# Shaping a minibinder against a bacterial sulfur relay protein

The starting design was a 69-residue minibinder with three helices, set against a bacterial sulfur relay protein of the TusE/DsrC/DsvC family. All structures and outcomes here were predicted by a model, not measured, and real binding may differ.

Target sequence: MKVGGEDMAYHVRLKDKRYLLTEKDYLVNVEAWDSEIRDWLADRVGVELAQEHLDAIEFIRNTYTKRKTHPNPRVIAANLAKKYGPDKGSLRHFYSLFPKGVQQAFAIAGVPMQGFCF

Starting design: NDLSPEEFEAFVDRMVNDMLGPKANKMSDEQIDEILVDNARKEYPDPAEGGEFLAAMREHYRRIKAAQQ

Along the binder's first helix, Phe11, Arg14, Met15 and Asp18 gathered around target Tyr95, while Met19 reached target Phe118. From the second helix, Asn39 and Lys42 met target Arg74, and Glu43 lay against target Ser90, Leu91 and Arg92.

Each candidate made one swap in the template, meaning the best design so far. Swaps always refer to binder positions.

## Helix positions away from the target

The first candidate, E34A, trimmed a second-helix glutamate that had no lasting contact with the target. It was predicted to weaken binding. The model could no longer place the binder with confidence, and the contacts offered no explanation.

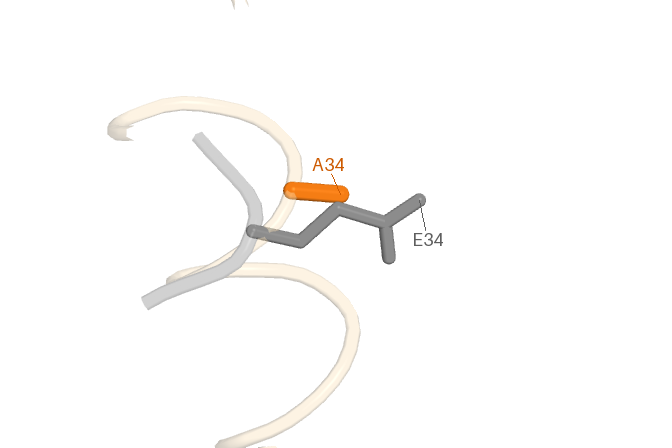
E34A, with no target residue near enough to draw; close-ups show the old side chain in gray, the new one in orange and any target residues in blue. Each close-up shows one of several predicted models, with close polar atoms joined by dashes; only those that persist from model to model count as bonds in the text.

E9T put threonine on the first helix, replacing another glutamate without a steady partner on the target. The swap was computed to be unfavorable, and the binder's position became uncertain. Threonine's branched side chain suits helices poorly, which may have contributed.

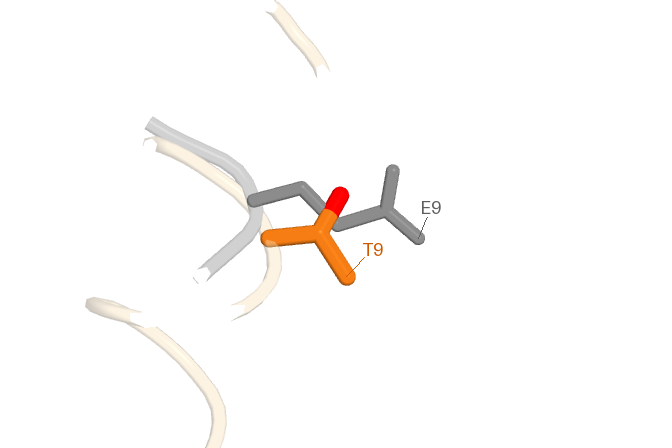
E9T, with no target residue close enough to appear.

## Glu43 and the target backbone

Binder Glu43 formed a salt bridge with target Arg92 and hydrogen bonds to the backbone of Leu91 and Arg92. E43L replaced it with leucine, giving a candidate expected to be a weaker binder. No reliable arrangement emerged, probably because a hydrocarbon side chain can supply neither the charge nor those hydrogen bonds.

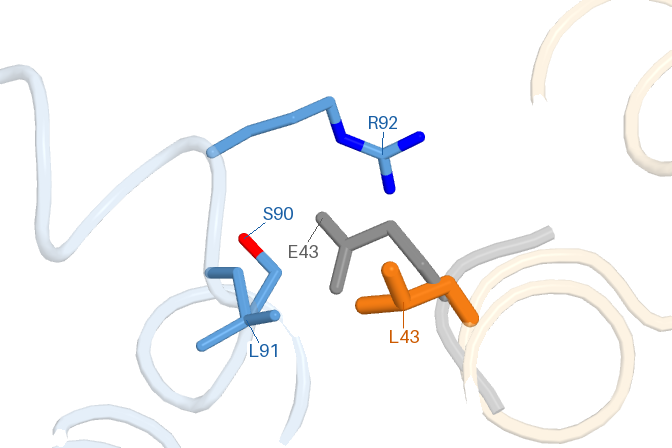
E43L laid onto the template's pose, beside target Ser90, Leu91 and Arg92.

E43D kept the acid that paired with target Arg92 but shortened it by one carbon. The modelled interface deteriorated sharply, leaving the docking in doubt. Charge alone was apparently insufficient: the acid may need glutamate's length to reach both backbone and arginine.

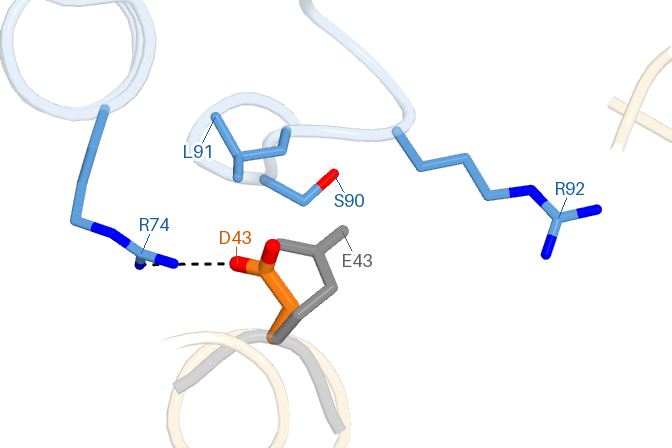
E43D among target Arg74, Ser90, Leu91 and Arg92.

## Asp18 and Met19 on the first helix

D18G removed a side chain that rested against target Tyr95 and Val102, hydrogen bonding to the tyrosine and to the valine's backbone. This was predicted to weaken binding greatly. The model found no convincing fit, likely because glycine gave up those bonds and also loosened the helix.

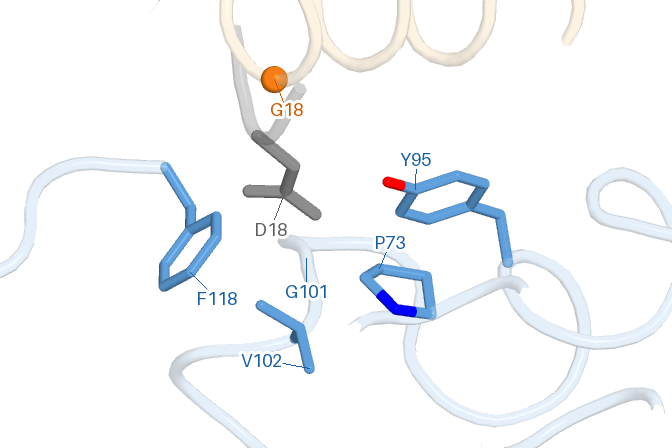
D18G with target Pro73, Tyr95, Gly101, Val102 and Phe118.

Next door, binder Met19 leaned on target Phe118, and M19W enlarged it to tryptophan. Predicted binding was essentially unchanged, so the template kept methionine. The new ring touched target Asn72 and Cys117 as well as Phe118, and binder Glu43 gained a salt bridge to target Arg74. There seemed to be room for bulk here, though the added contacts brought no clear benefit.

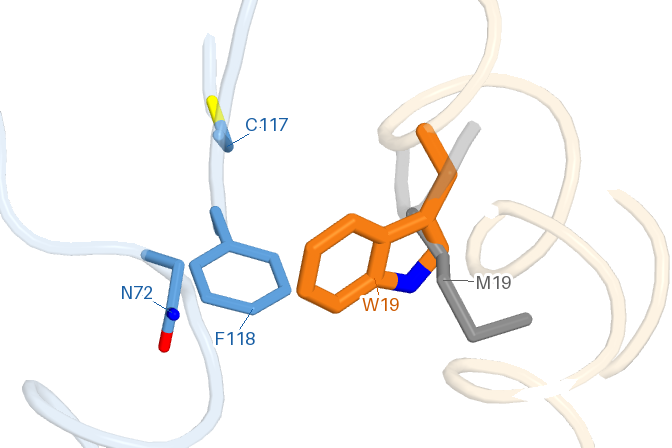
M19W beside target Asn72, Cys117 and Phe118.

D18L exchanged the aspartate bonded to target Tyr95 and Val102 for a nonpolar residue of similar shape. The candidate was expected to be a much weaker binder, and it could not be positioned reliably. Since leucine suits helices well, this result and the glycine result together pointed to the lost hydrogen bonds.

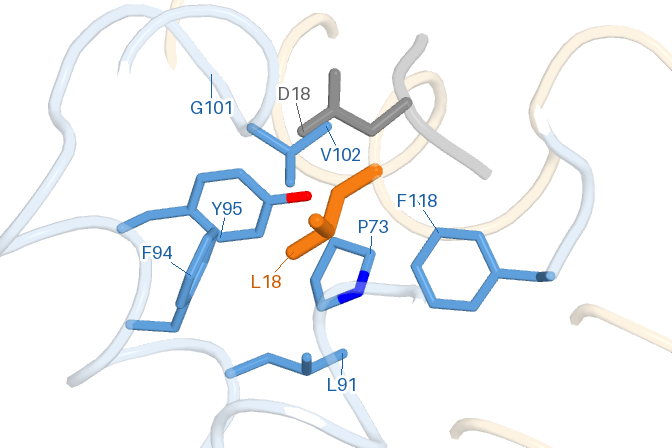
D18L overlaid on the template's pose, with target residues including Pro73, Tyr95 and Val102.

## Around target Arg92

Binder Tyr44, in the loop after the second helix, lay against target Arg92. Changing it to glutamine with Y44Q was computed to be unfavorable. The placement became doubtful, perhaps because a flexible amide cannot match the broad surface that a ring offers arginine.

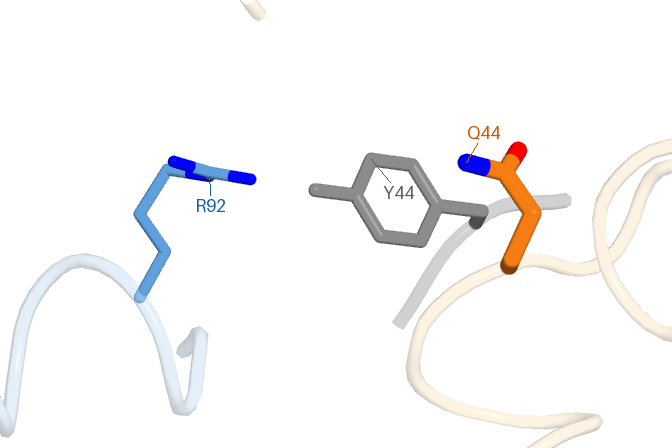
Y44Q next to target Arg92.

F11Y added a hydroxyl to the first-helix ring nestled among target Leu91, Arg92 and Tyr95. The modelled interface deteriorated badly, with no dependable binding position. The hydroxyl may have crowded this spot or been buried without a hydrogen-bond partner.

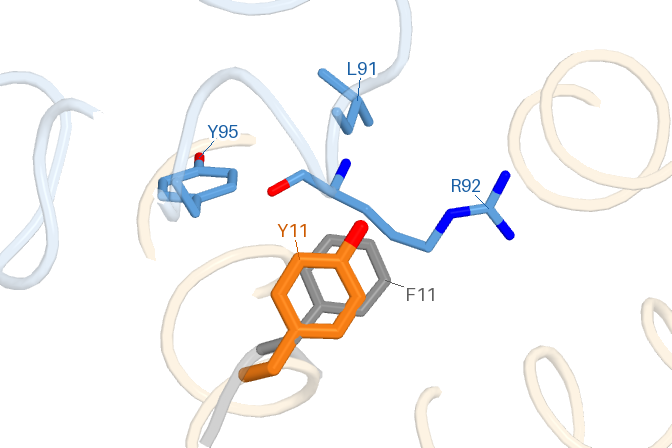
F11Y laid onto the template's pose, with target Leu91, Arg92 and Tyr95.

F11L offered the same three target residues a smaller, still nonpolar side chain. It was predicted to weaken binding, though less severely than tyrosine. The docking was again uncertain; leucine plausibly kept the greasy character but filled less of the space.

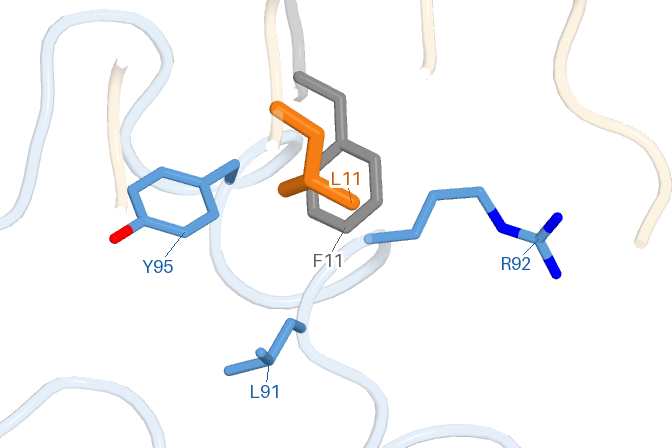
F11L facing target Leu91, Arg92 and Tyr95.

Near the binder's N-terminus, Asp2 only grazed target Arg92. D2I made it isoleucine, and a weaker binder was expected. The model settled on no trustworthy arrangement. Losing an acid near arginine might have mattered, but so faint a contact explained little.

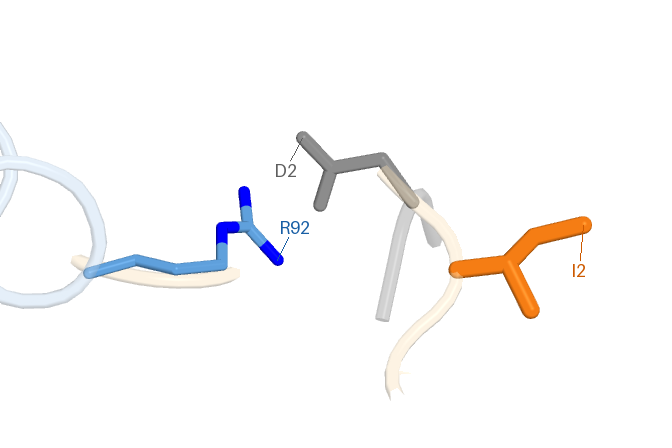
D2I near target Arg92.

## Facing the target's C-terminal tail

M19A cut the methionine resting on target Phe118 down to a methyl group. The swap was computed to be strongly unfavorable, and the binder's location became unclear. With tryptophan tolerated and alanine not, this position appeared to need a sizeable hydrophobic side chain.

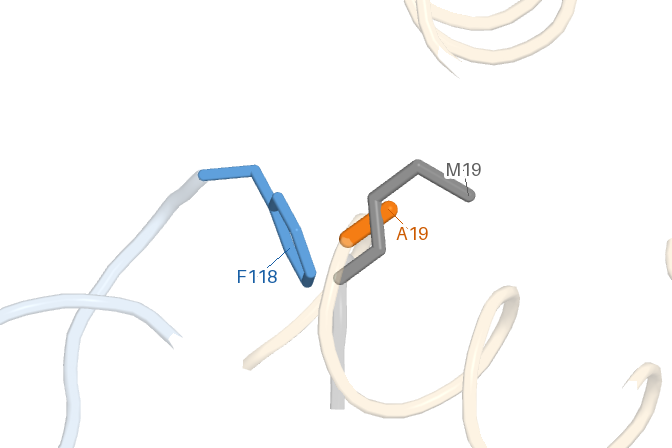
M19A overlaid on the template's pose, beside target Phe118.

Binder Lys23, in the loop after the first helix, just brushed target Cys117. K23L replaced it with leucine and was predicted to strengthen binding, so this candidate became the template. Leucine made the same glancing contact, which left the gain unexplained. An uncharged residue may have suited the largely nonpolar tail better, or altered the loop's preferred shape.

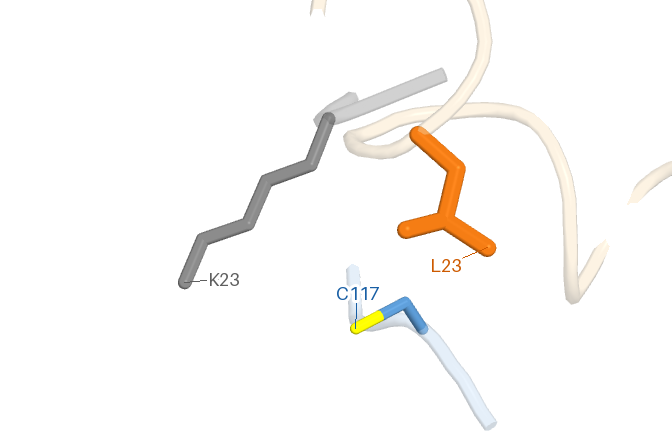
K23L near target Cys117, with the old binder laid onto the new pose.

## Where the second helix meets its loop

In the Leu23 template, Glu43 still held the backbone of target Leu91 and Arg92 and paired with the arginine's charge. E43Y introduced tyrosine, and the modelled interface deteriorated severely. No credible docking remained, presumably because a bulky neutral ring could not reproduce the acid's bonds.

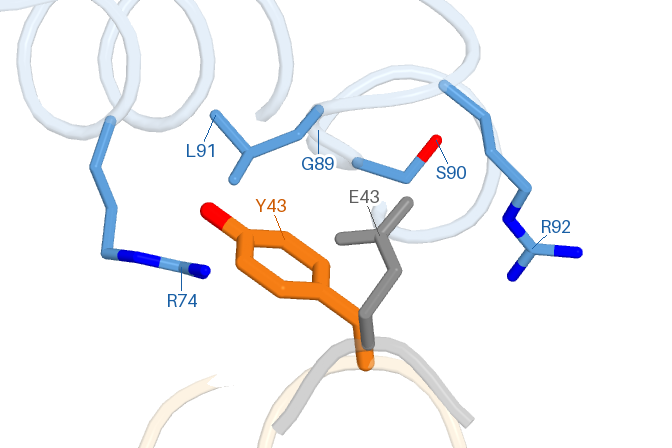
E43Y laid onto the template's pose, with target Arg74, Gly89, Ser90, Leu91 and Arg92.

Y44E traded the ring lying against target Arg92 for a negative charge. This candidate was expected to be a far weaker binder, and its placement was unreliable. Although an acid can pair with arginine, the site seemed to depend more on the ring's surface, with binder Glu43 already supplying a countercharge.

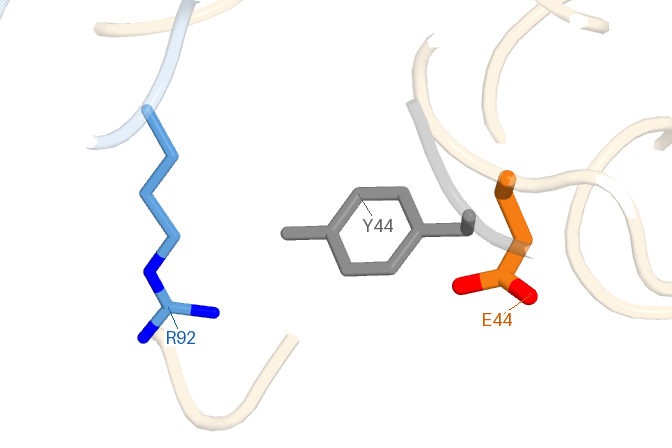
Y44E beside target Arg92.

Y44D tried the shorter acid in place of the same tyrosine beside target Arg92. It was computed to be highly unfavorable. Aspartate made no lasting target contact, binder Glu43 lost its contact with target Ser90 and its bond to the Leu91 backbone, and binder Met15 left target Tyr95. Binder Asp18 and Pro22 gained contacts with target Phe118 and Gly115, respectively, without compensating. The tyrosine may therefore have helped seat its neighbor.

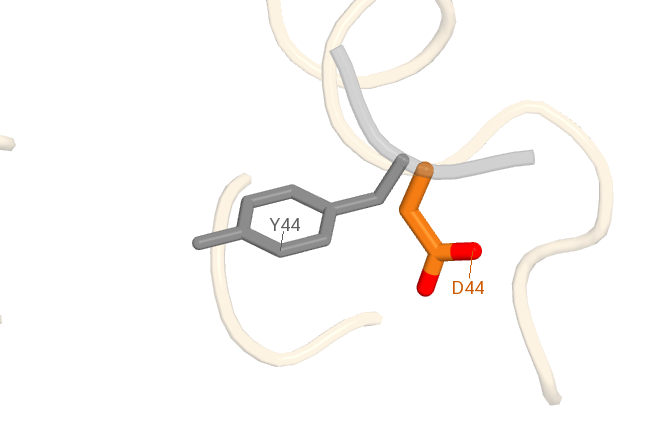
Y44D with the old binder laid onto the new pose and no target residue near enough to draw.

E43V put a short, branched side chain where glutamate had bonded to target Leu91 and Arg92. The swap was predicted to weaken binding substantially. The binder docked differently, with Val43 touching target Met8 and forming a backbone-to-backbone hydrogen bond with target Gly4. That move suggested the loss of an anchor at the original site.

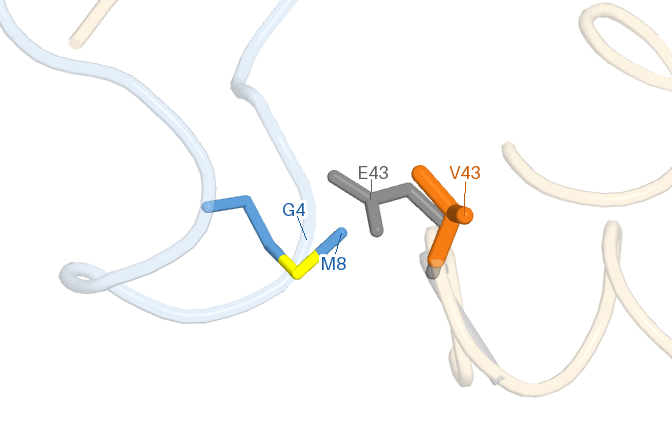
E43V with target Gly4 and Met8, the old binder laid onto the new pose.

## The third helix and the loop near target Cys117

Y61F removed the hydroxyl from a third-helix tyrosine that had no steady contact with the target. The modelled interface improved greatly, and Phe61 joined Leu23 in the template. The new ring settled against target Phe118. Elsewhere, binder Arg14 gained a backbone hydrogen bond to target Tyr95, and binder Asp18 and Met19 reached target Pro73 and Asn72, respectively, while binder Met15 lost touch with Tyr95. A less polar ring probably made a better partner for the target's terminal phenylalanine.

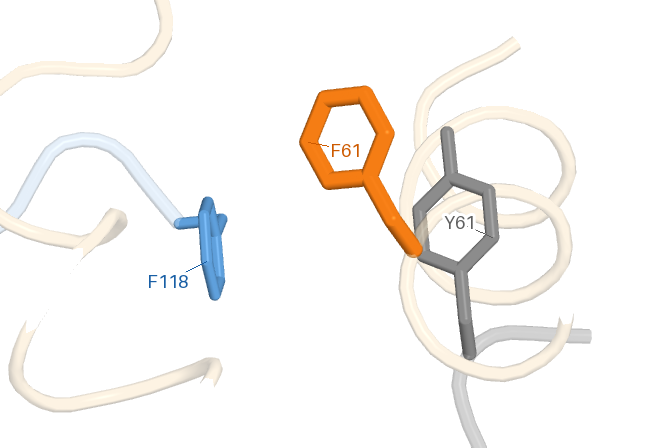
Y61F beside target Phe118.

L23K restored lysine where leucine lightly touched target Cys117, now with Phe61 present. The candidate was expected to be a much weaker binder, so leucine stayed. Lysine had no consistent target contact, and binder Glu43 lost its close packing against target Arg92. Leucine's predicted advantage thus held with either ring at binder position 61, although the local contacts did not explain its size.

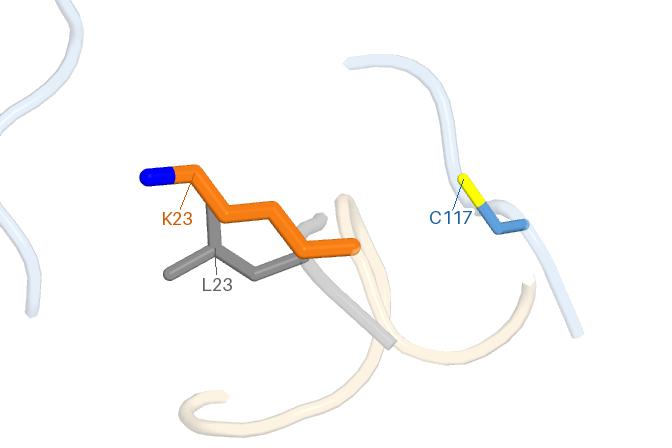
L23K near target Cys117.

## The whole interface

The best design overall was K23L/Y61F, expected to be a much stronger binder than the start, with a confidently modelled interface.

Final design: NDLSPEEFEAFVDRMVNDMLGPLANKMSDEQIDEILVDNARKEYPDPAEGGEFLAAMREHFRRIKAAQQ

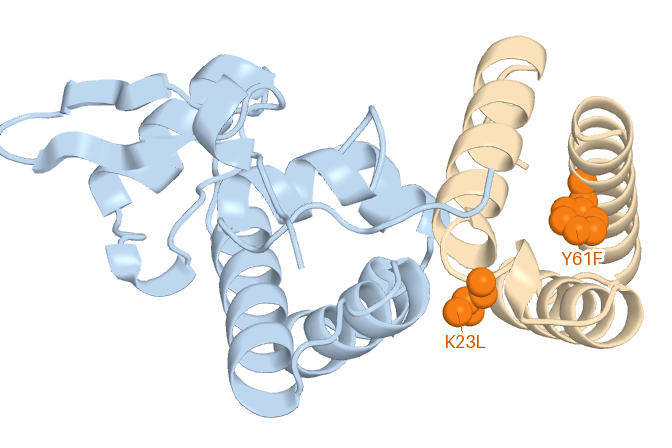
The final complex, with the target in pale blue, the binder in pale orange and the K23L/Y61F side chains as orange spheres.

Against this target, the predictions favored two precisely placed acids on the binder. Glu43 engaged target Arg74, Arg92 and the backbone of Leu91 and Arg92, while Asp18 bonded to target Tyr95 and the Val102 backbone. They also favored rings around target Arg92, with phenylalanine at binder position 11 and tyrosine at 44.

Toward the target's tail, the preference was for nonpolar side chains: a large one at binder position 19, leucine at 23, and phenylalanine at 61, which joined binder Leu20 and Ile64 around target Phe118.

The predictions argued against shortening Glu43, neutralizing either anchoring acid, or replacing Tyr44 with an acid or amide. They likewise disfavored shrinking binder positions 11 and 19, hydroxyls on the rings at 11 and 61, and lysine at 23. Even binder residues with little or no target contact could not be assumed free to change.